Biochemist: This site on a glutaredoxin from Gammaproteobacteria mixes aromatic rings with positively charged side chains. How does a binder cover the greasy parts while accommodating the charges? Here are the sequences.

Target: MTRKIFNVDNIHPAIAQQIGGGFEQTIAEVEAAVEQHKIVVVGMAGNPYCKGAKKLLDQAGLSYHYLEYGSYFKQWRKRSALKMWLGWQSLPMVFVDQQFVGGKEDLEALLASGAVKA

Starting minibinder, 78 residues: SEKLERVYRKFEEIFSEGKVDEELRLATLLSMLEVLQFPGQLPFYKKEVKEVIEEYKDDPEAVRKLEAVKRLVEEALQ

A model of the two together, with the target as the first chain:
């Protein structure tokens, strides 16, 4: 059973413009990158888990595309939109072969199992 | 949760005084909540707080609020 998402048709028009939206370009950027690259890392500046994910891939000799959205105080709306879109609460967001595989720790486990290869 | 409630009340006290820059309040609130959830990020959070304080150096109320929240986070994660 997939996670529940509130039906947008049941949002009263009086507040509809206050509900999400406005981040279609940000989501489209991630979707396009996932279609175009075997490995995509979505992260933020100054985050040690984002740096850790990139380091794991570098040490494994794997190429990846990195998308960066702000820092702790900057562009939090874009990161919030991505979190709500994906249903994942943290950064990095790692995609392999068009599949979301989790964050830094999940990527590490996947690499250790041999499931990710060049 | 009782500890998180106290931290949130103190945050609201800090930002209830004077003129409120809502964008700064939200950025400060959300960054605080993230580091409380992921305490290993505290050193990196503190580095960015210093950078934001420099950005707001001509706004003494914003600086005082940012420094107060930084202390609140440090104490909560002690």
């Amino acid at each position: 059973m997939t996670r529940k998402i509130f039906n947008v048709d049941n949002i009263h028009p009086a507040i509809a413009q206050q509900i999400g939206g406005g981040f279609e370009q940000t989501i489209a950027e991630v979707e396009a990158a996932v279609e175009q690259h075997k490995i995509v890392v979505v992260g933020m500046a100054g985050n040690p888990y984002c740096k850790g994910a990139k380091k794991l891939l570098d040490q494994a000799g794997l190429s990846y595309h990195y998308l960066e959205y702000g820092s702790y105080f900057k562009q939090w709306r874009k990161r919030s939109a991505l979190k709500m879109w994906l249903g994942w609460q943290s950064l990095p967001m790692v995609f392999v072969d068009q599949q979301f595989v989790g964050g830094k720790e999940d990527l590490e486990a996947l690499l250790a199992s041999g499931a990710v290869k060049a | 949760s009782e500890k998180l409630e106290r931290v949130y009340r103190k945050f609201e006290e800090i930002f209830s005084e004077g003129k409120v820059d809502e964008e700064l309040r939200l950025a400060t609130l959300l960054s605080m909540l993230e580091v409380l959830q992921f305490p290993g990020q505290l050193p990196f959070y503190k580095k960015e707080v210093k950078e934001v304080i420099e950005e707001y150096k001509d706004d003494p109320e914003a600086v005082r609020k940012l420094e107060a929240v930084k202390r609140l986070v440090e104490e909560a994660l002690q």

Structural biologist: All structures and binding outcomes here are computed by a model, and none is measured. The binder's second and third helices lie against target Y72, F73 and W76. Each candidate is compared with the baseline, the best design so far.

Biochemist: What does S31E do, in the binder's second helix?

Structural biologist: It is predicted to be severely damaging. Serine rests against target Y72 and F73, whereas with glutamate the model cannot place the binder reliably. A longer, charged side chain probably fits poorly against those rings.

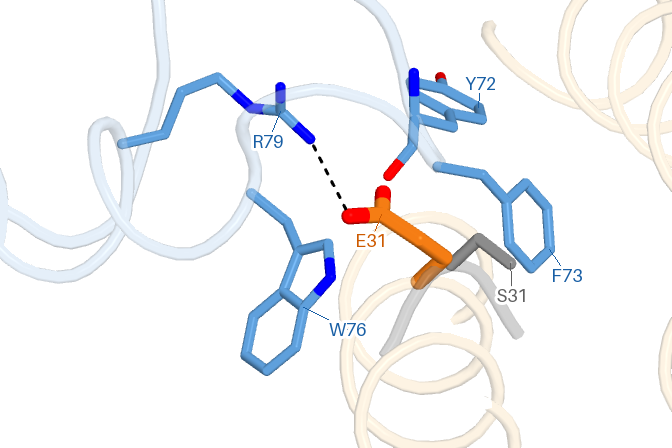
S31E near target Y72, F73, W76 and R79, with the old side chain gray, the new one orange and target residues blue. Only one of the repeated predictions is pictured each time, with dashes for its possible hydrogen bonds; the text counts only contacts that most of the models share.

Biochemist: And E48D, in the third helix?

Structural biologist: That comes out behind in the prediction. Glutamate lies along target S71, Y72 and F73, hydrogen bonding to S71 and the backbone of both aromatic residues. Aspartate yields no dependable binding arrangement, perhaps because it keeps the charge but shortens the reach.

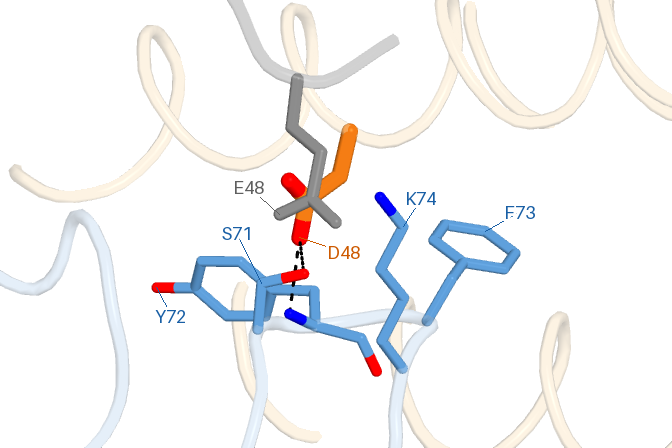
E48D with target S71, Y72, F73 and K74.

Biochemist: What about E23L, in the second helix?

Structural biologist: The modelled interaction gets much weaker. Glutamate forms a salt bridge with target R77, and leucine leaves the binder's placement uncertain. Either losing the charge or adding a greasy group could be responsible; this candidate cannot separate them.

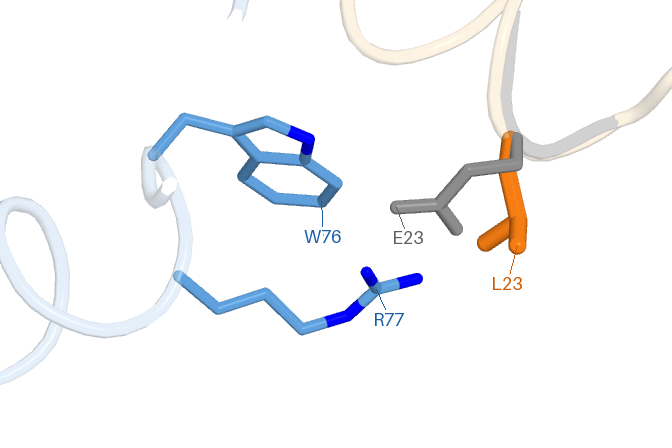
E23L laid onto the earlier design's pose, with target W76 and R77.

Biochemist: How does L30E fare, further along that helix?

Structural biologist: It is predicted to be advantageous and becomes the baseline. Like leucine, glutamate lies against target W76. Elsewhere, binder E34 gains a salt bridge to target R79, and binder Q37 a hydrogen bond to the backbone of target Q89. Glutamate may suit the positive surroundings while its methylenes still cover the ring.

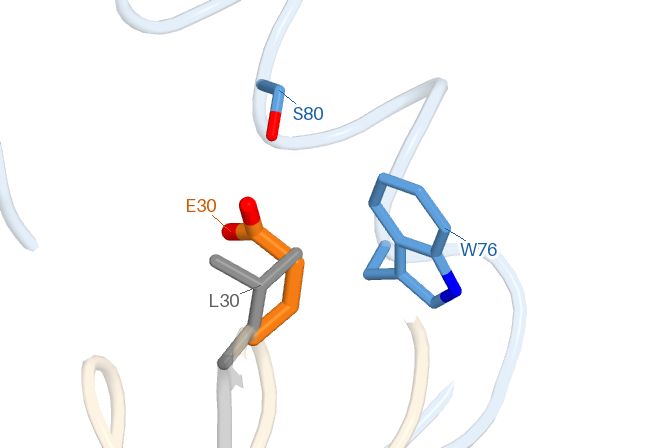
L30E with target W76 and S80.

Biochemist: What happens with E34Q, one turn on?

Structural biologist: It is predicted to be strongly deleterious. Glutamate touches target M44 and Y72 and pairs with R79 and K83. Of these, glutamine keeps only Y72, and neighbouring contacts rearrange. The side chains are similar in shape, so the missing charge is the likely cause.

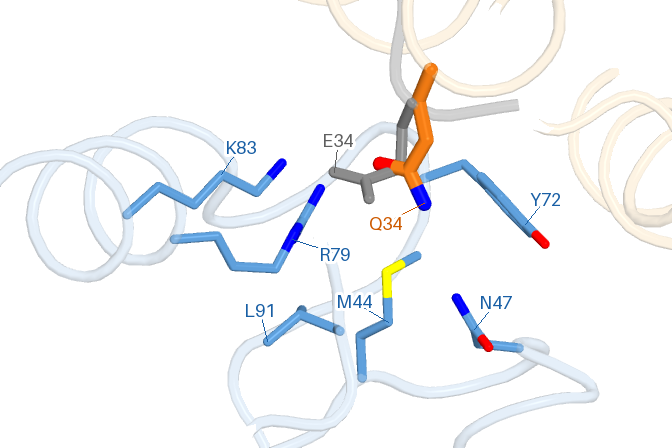
E34Q with target M44, N47, Y72, R79, K83 and L91.

Biochemist: And E48A?

Structural biologist: The modelled interaction gets weaker. Alanine still touches target Y72 and F73 but loses glutamate's hydrogen bonds and its contact with S71. Binder E34 also loses its bridge to target R79, and binder Y45 and L66 lose aromatic contacts. A short side chain seems to support this region poorly.

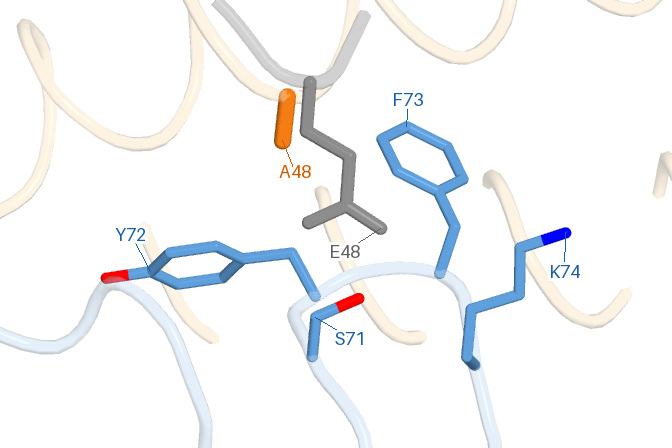
E48A with target S71, Y72, F73 and K74.

Biochemist: What does Q41G do, in the third helix?

Structural biologist: It comes out ahead in the prediction and joins L30E in the baseline. Glutamine hydrogen bonds to target N47 and Y72 and rests on P48, Y49 and Y72; glycine only grazes G46, P48 and Y72. Meanwhile binder F38 reaches target N47, and binder F44 trades target P48 for A45 and S71. Removing the side chain may let its neighbours settle better.

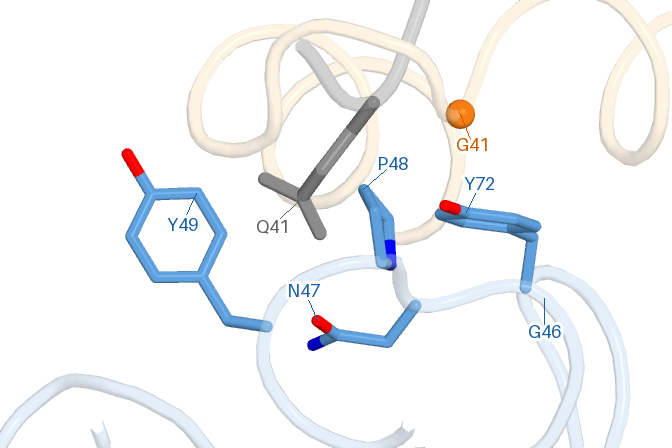
Q41G with target G46, N47, P48, Y49 and Y72.

Biochemist: What about E48M?

Structural biologist: It is predicted to be tolerated, with no real gain, so glutamate stays. Methionine gives up the hydrogen bonds but lies along target Y72, F73 and K74. Elsewhere, binder E30 pairs with target K83, and binder S31 bonds to the backbone of target F73. Alongside aspartate and alanine, this suggests length matters more than charge here.

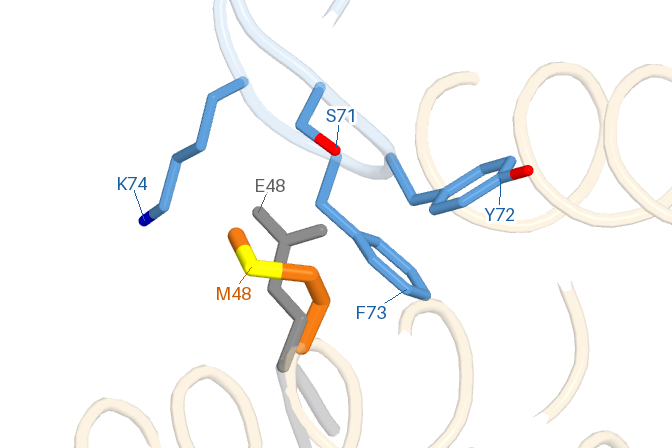
E48M with target S71, Y72, F73 and K74.

Biochemist: And S31M?

Structural biologist: It falls far behind in the prediction. Serine's fit against target Y72 and F73 gives way to an unresolved binding arrangement. Methionine is uncharged, so size looks like the problem it shares with glutamate.

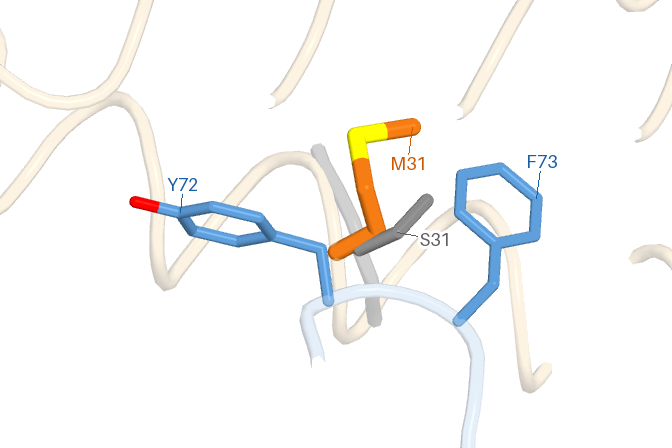
S31M with target Y72 and F73.

Biochemist: How does E23S fare?

Structural biologist: The edit is predicted to be neutral and is not kept. The salt bridge to target R77 disappears, and serine finds no lasting partner. That bridge therefore looks dispensable in this baseline, and the earlier setback may reflect leucine's bulk or greasiness.

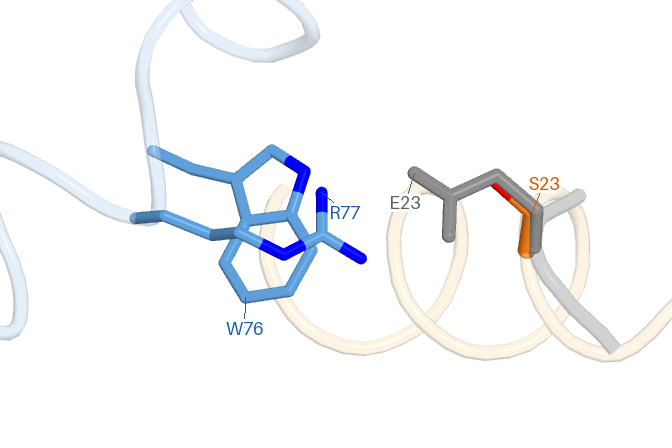
E23S with target W76 and R77.

Biochemist: What happens with E34L?

Structural biologist: It is predicted to be damaging. Leucine retains the contacts with target M44 and Y72 but cannot pair with R79 or K83. Binder S31 gains hydrogen bonds to the target backbone, apparently without compensating. Both uncharged replacements point to a need for negative charge, though leucine's retained packing may soften the loss.

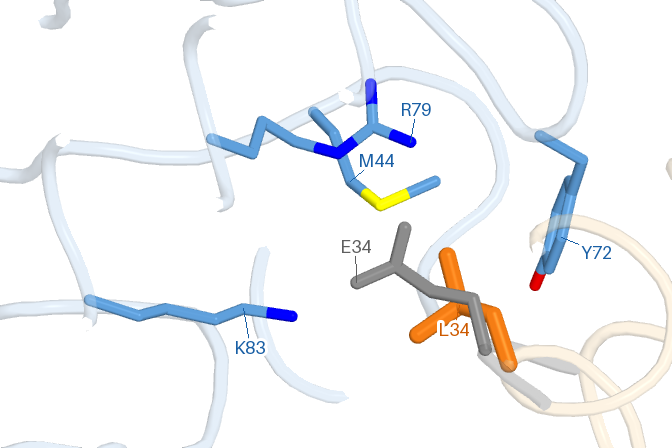
E34L with target M44, Y72, R79 and K83.

Biochemist: And Y45I, in the third helix?

Structural biologist: The modelled interaction gets far weaker. Both side chains touch target Y72 and F73, and binder S31 even gains a hydrogen bond to the backbone of target Y72, so the contacts don't explain it. Possibly a flat ring fits there better than a branched chain.

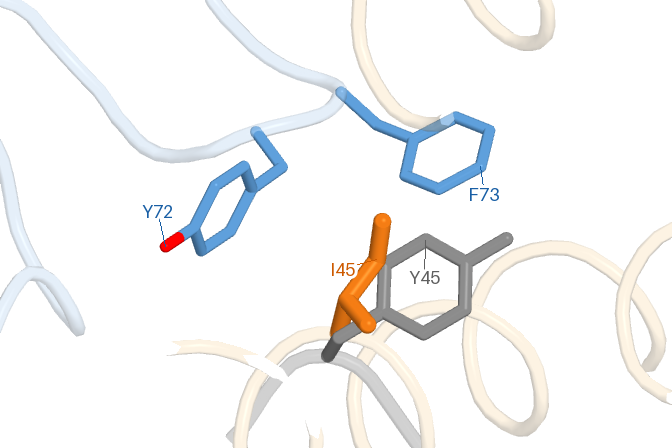
Y45I with target Y72 and F73.

Biochemist: What does S31H do?

Structural biologist: It is predicted to be highly deleterious. Serine tucks against target Y72 and F73, but histidine produces no trustworthy complex. Charged, greasy and aromatic replacements all do badly, which suggests a shortage of room.

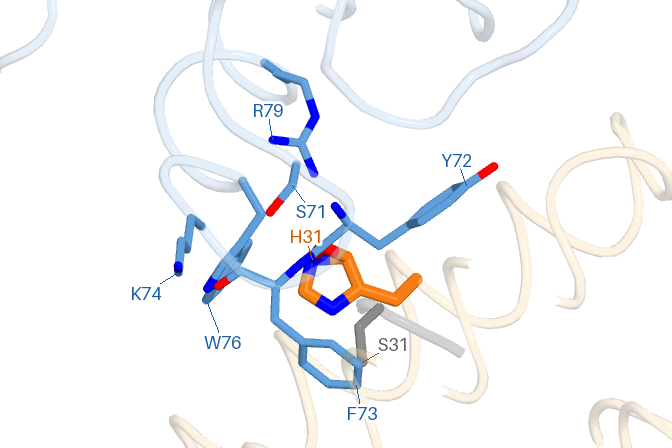
S31H with target S71, Y72, F73, K74, W76 and R79.

Biochemist: What about F38A, in the loop between the second and third helices?

Structural biologist: The modelled interaction gets stronger, and the edit enters the baseline. Phenylalanine lies against target N47 and P48, while alanine touches Y49 instead. A smaller side chain may let the loop sit more comfortably, although the contacts alone don't establish why.

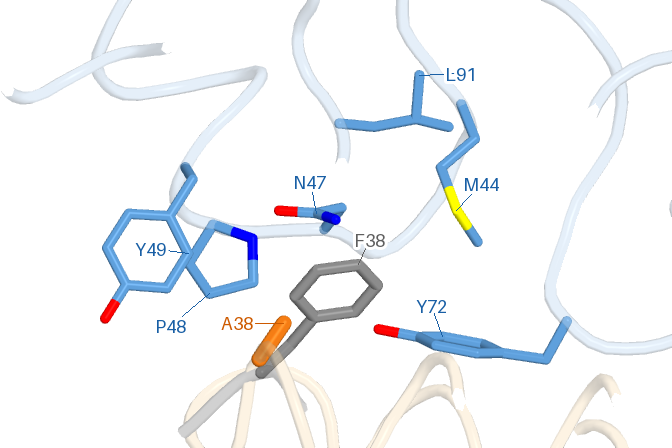
F38A with target M44, N47, P48, Y49, Y72 and L91.

Biochemist: And A38S?

Structural biologist: It comes out about level in the prediction, so alanine stays. Serine keeps the contact with target Y49 and adds a hydrogen bond to N47. That bond may only repay the cost of taking the hydroxyl out of water.

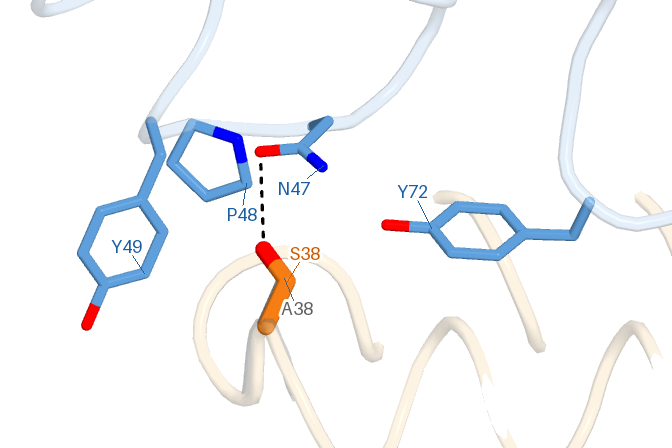
A38S with target N47, P48, Y49 and Y72.

Biochemist: How does F44H fare, in the third helix?

Structural biologist: It is predicted to be neutral, leaving the baseline unchanged. Histidine keeps phenylalanine's contacts with target A45, G46 and Y72 but not S71. Binder E30 and S31 gain polar contacts while binder E48 loses some of its hold. Either ring seems able to cover this patch.

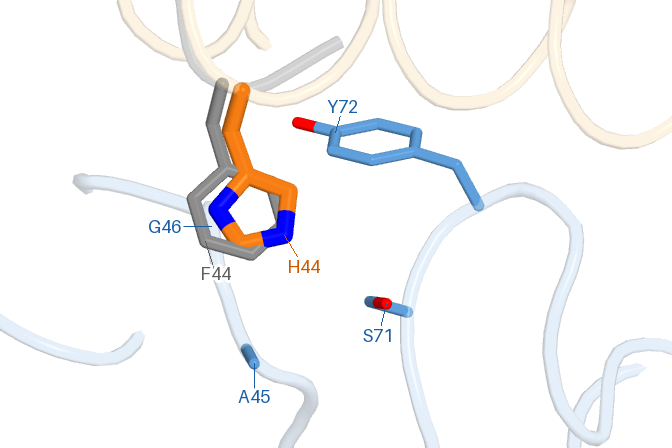
F44H with target A45, G46, S71 and Y72.

Biochemist: Which design is best overall?

Structural biologist: The one carrying L30E, Q41G and F38A. It comes out far ahead of the start in the prediction, with a confidently modelled interface.

Its sequence: SEKLERVYRKFEEIFSEGKVDEELRLATLESMLEVLQAPGGLPFYKKEVKEVIEEYKDDPEAVRKLEAVKRLVEEALQ

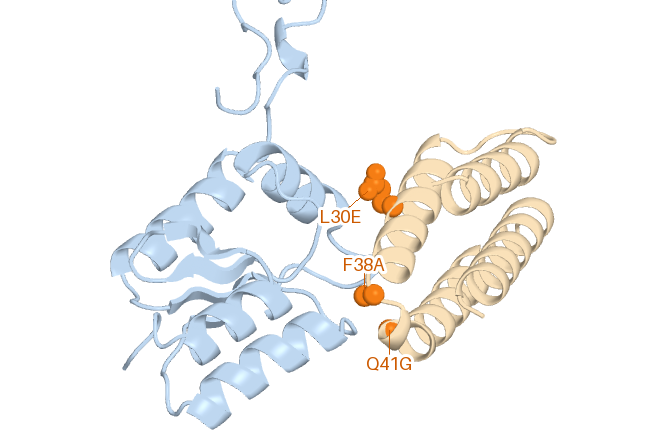
The final complex, with the target pale blue, the binder pale orange and side chains that differ from the start as orange spheres.

Biochemist: So what does this target want from a binder?

Structural biologist: The predictions favor close packing around target Y72 and F73, with negative charge beside it. On the binder, that means a small serine at 31, tyrosine at 45 and a long side chain, glutamate or methionine, at 48. Glutamate at 34 pairs with target R79 and K83, and glutamate is preferred to leucine at 30, against target W76. Binder L26 and A27 also cover target W76, and binder V49, V52 and L66 cover target F73, though these positions are untested.

Near the target's stretch from G46 to Y49, the predictions favor little bulk: glycine at binder 41 and alanine or serine at 38. Binder 44 accepts phenylalanine or histidine, and 23 accepts glutamate or serine. They disfavor enlarging 31, shortening 48, removing the charge at 34, and placing isoleucine at 45 or leucine at 23.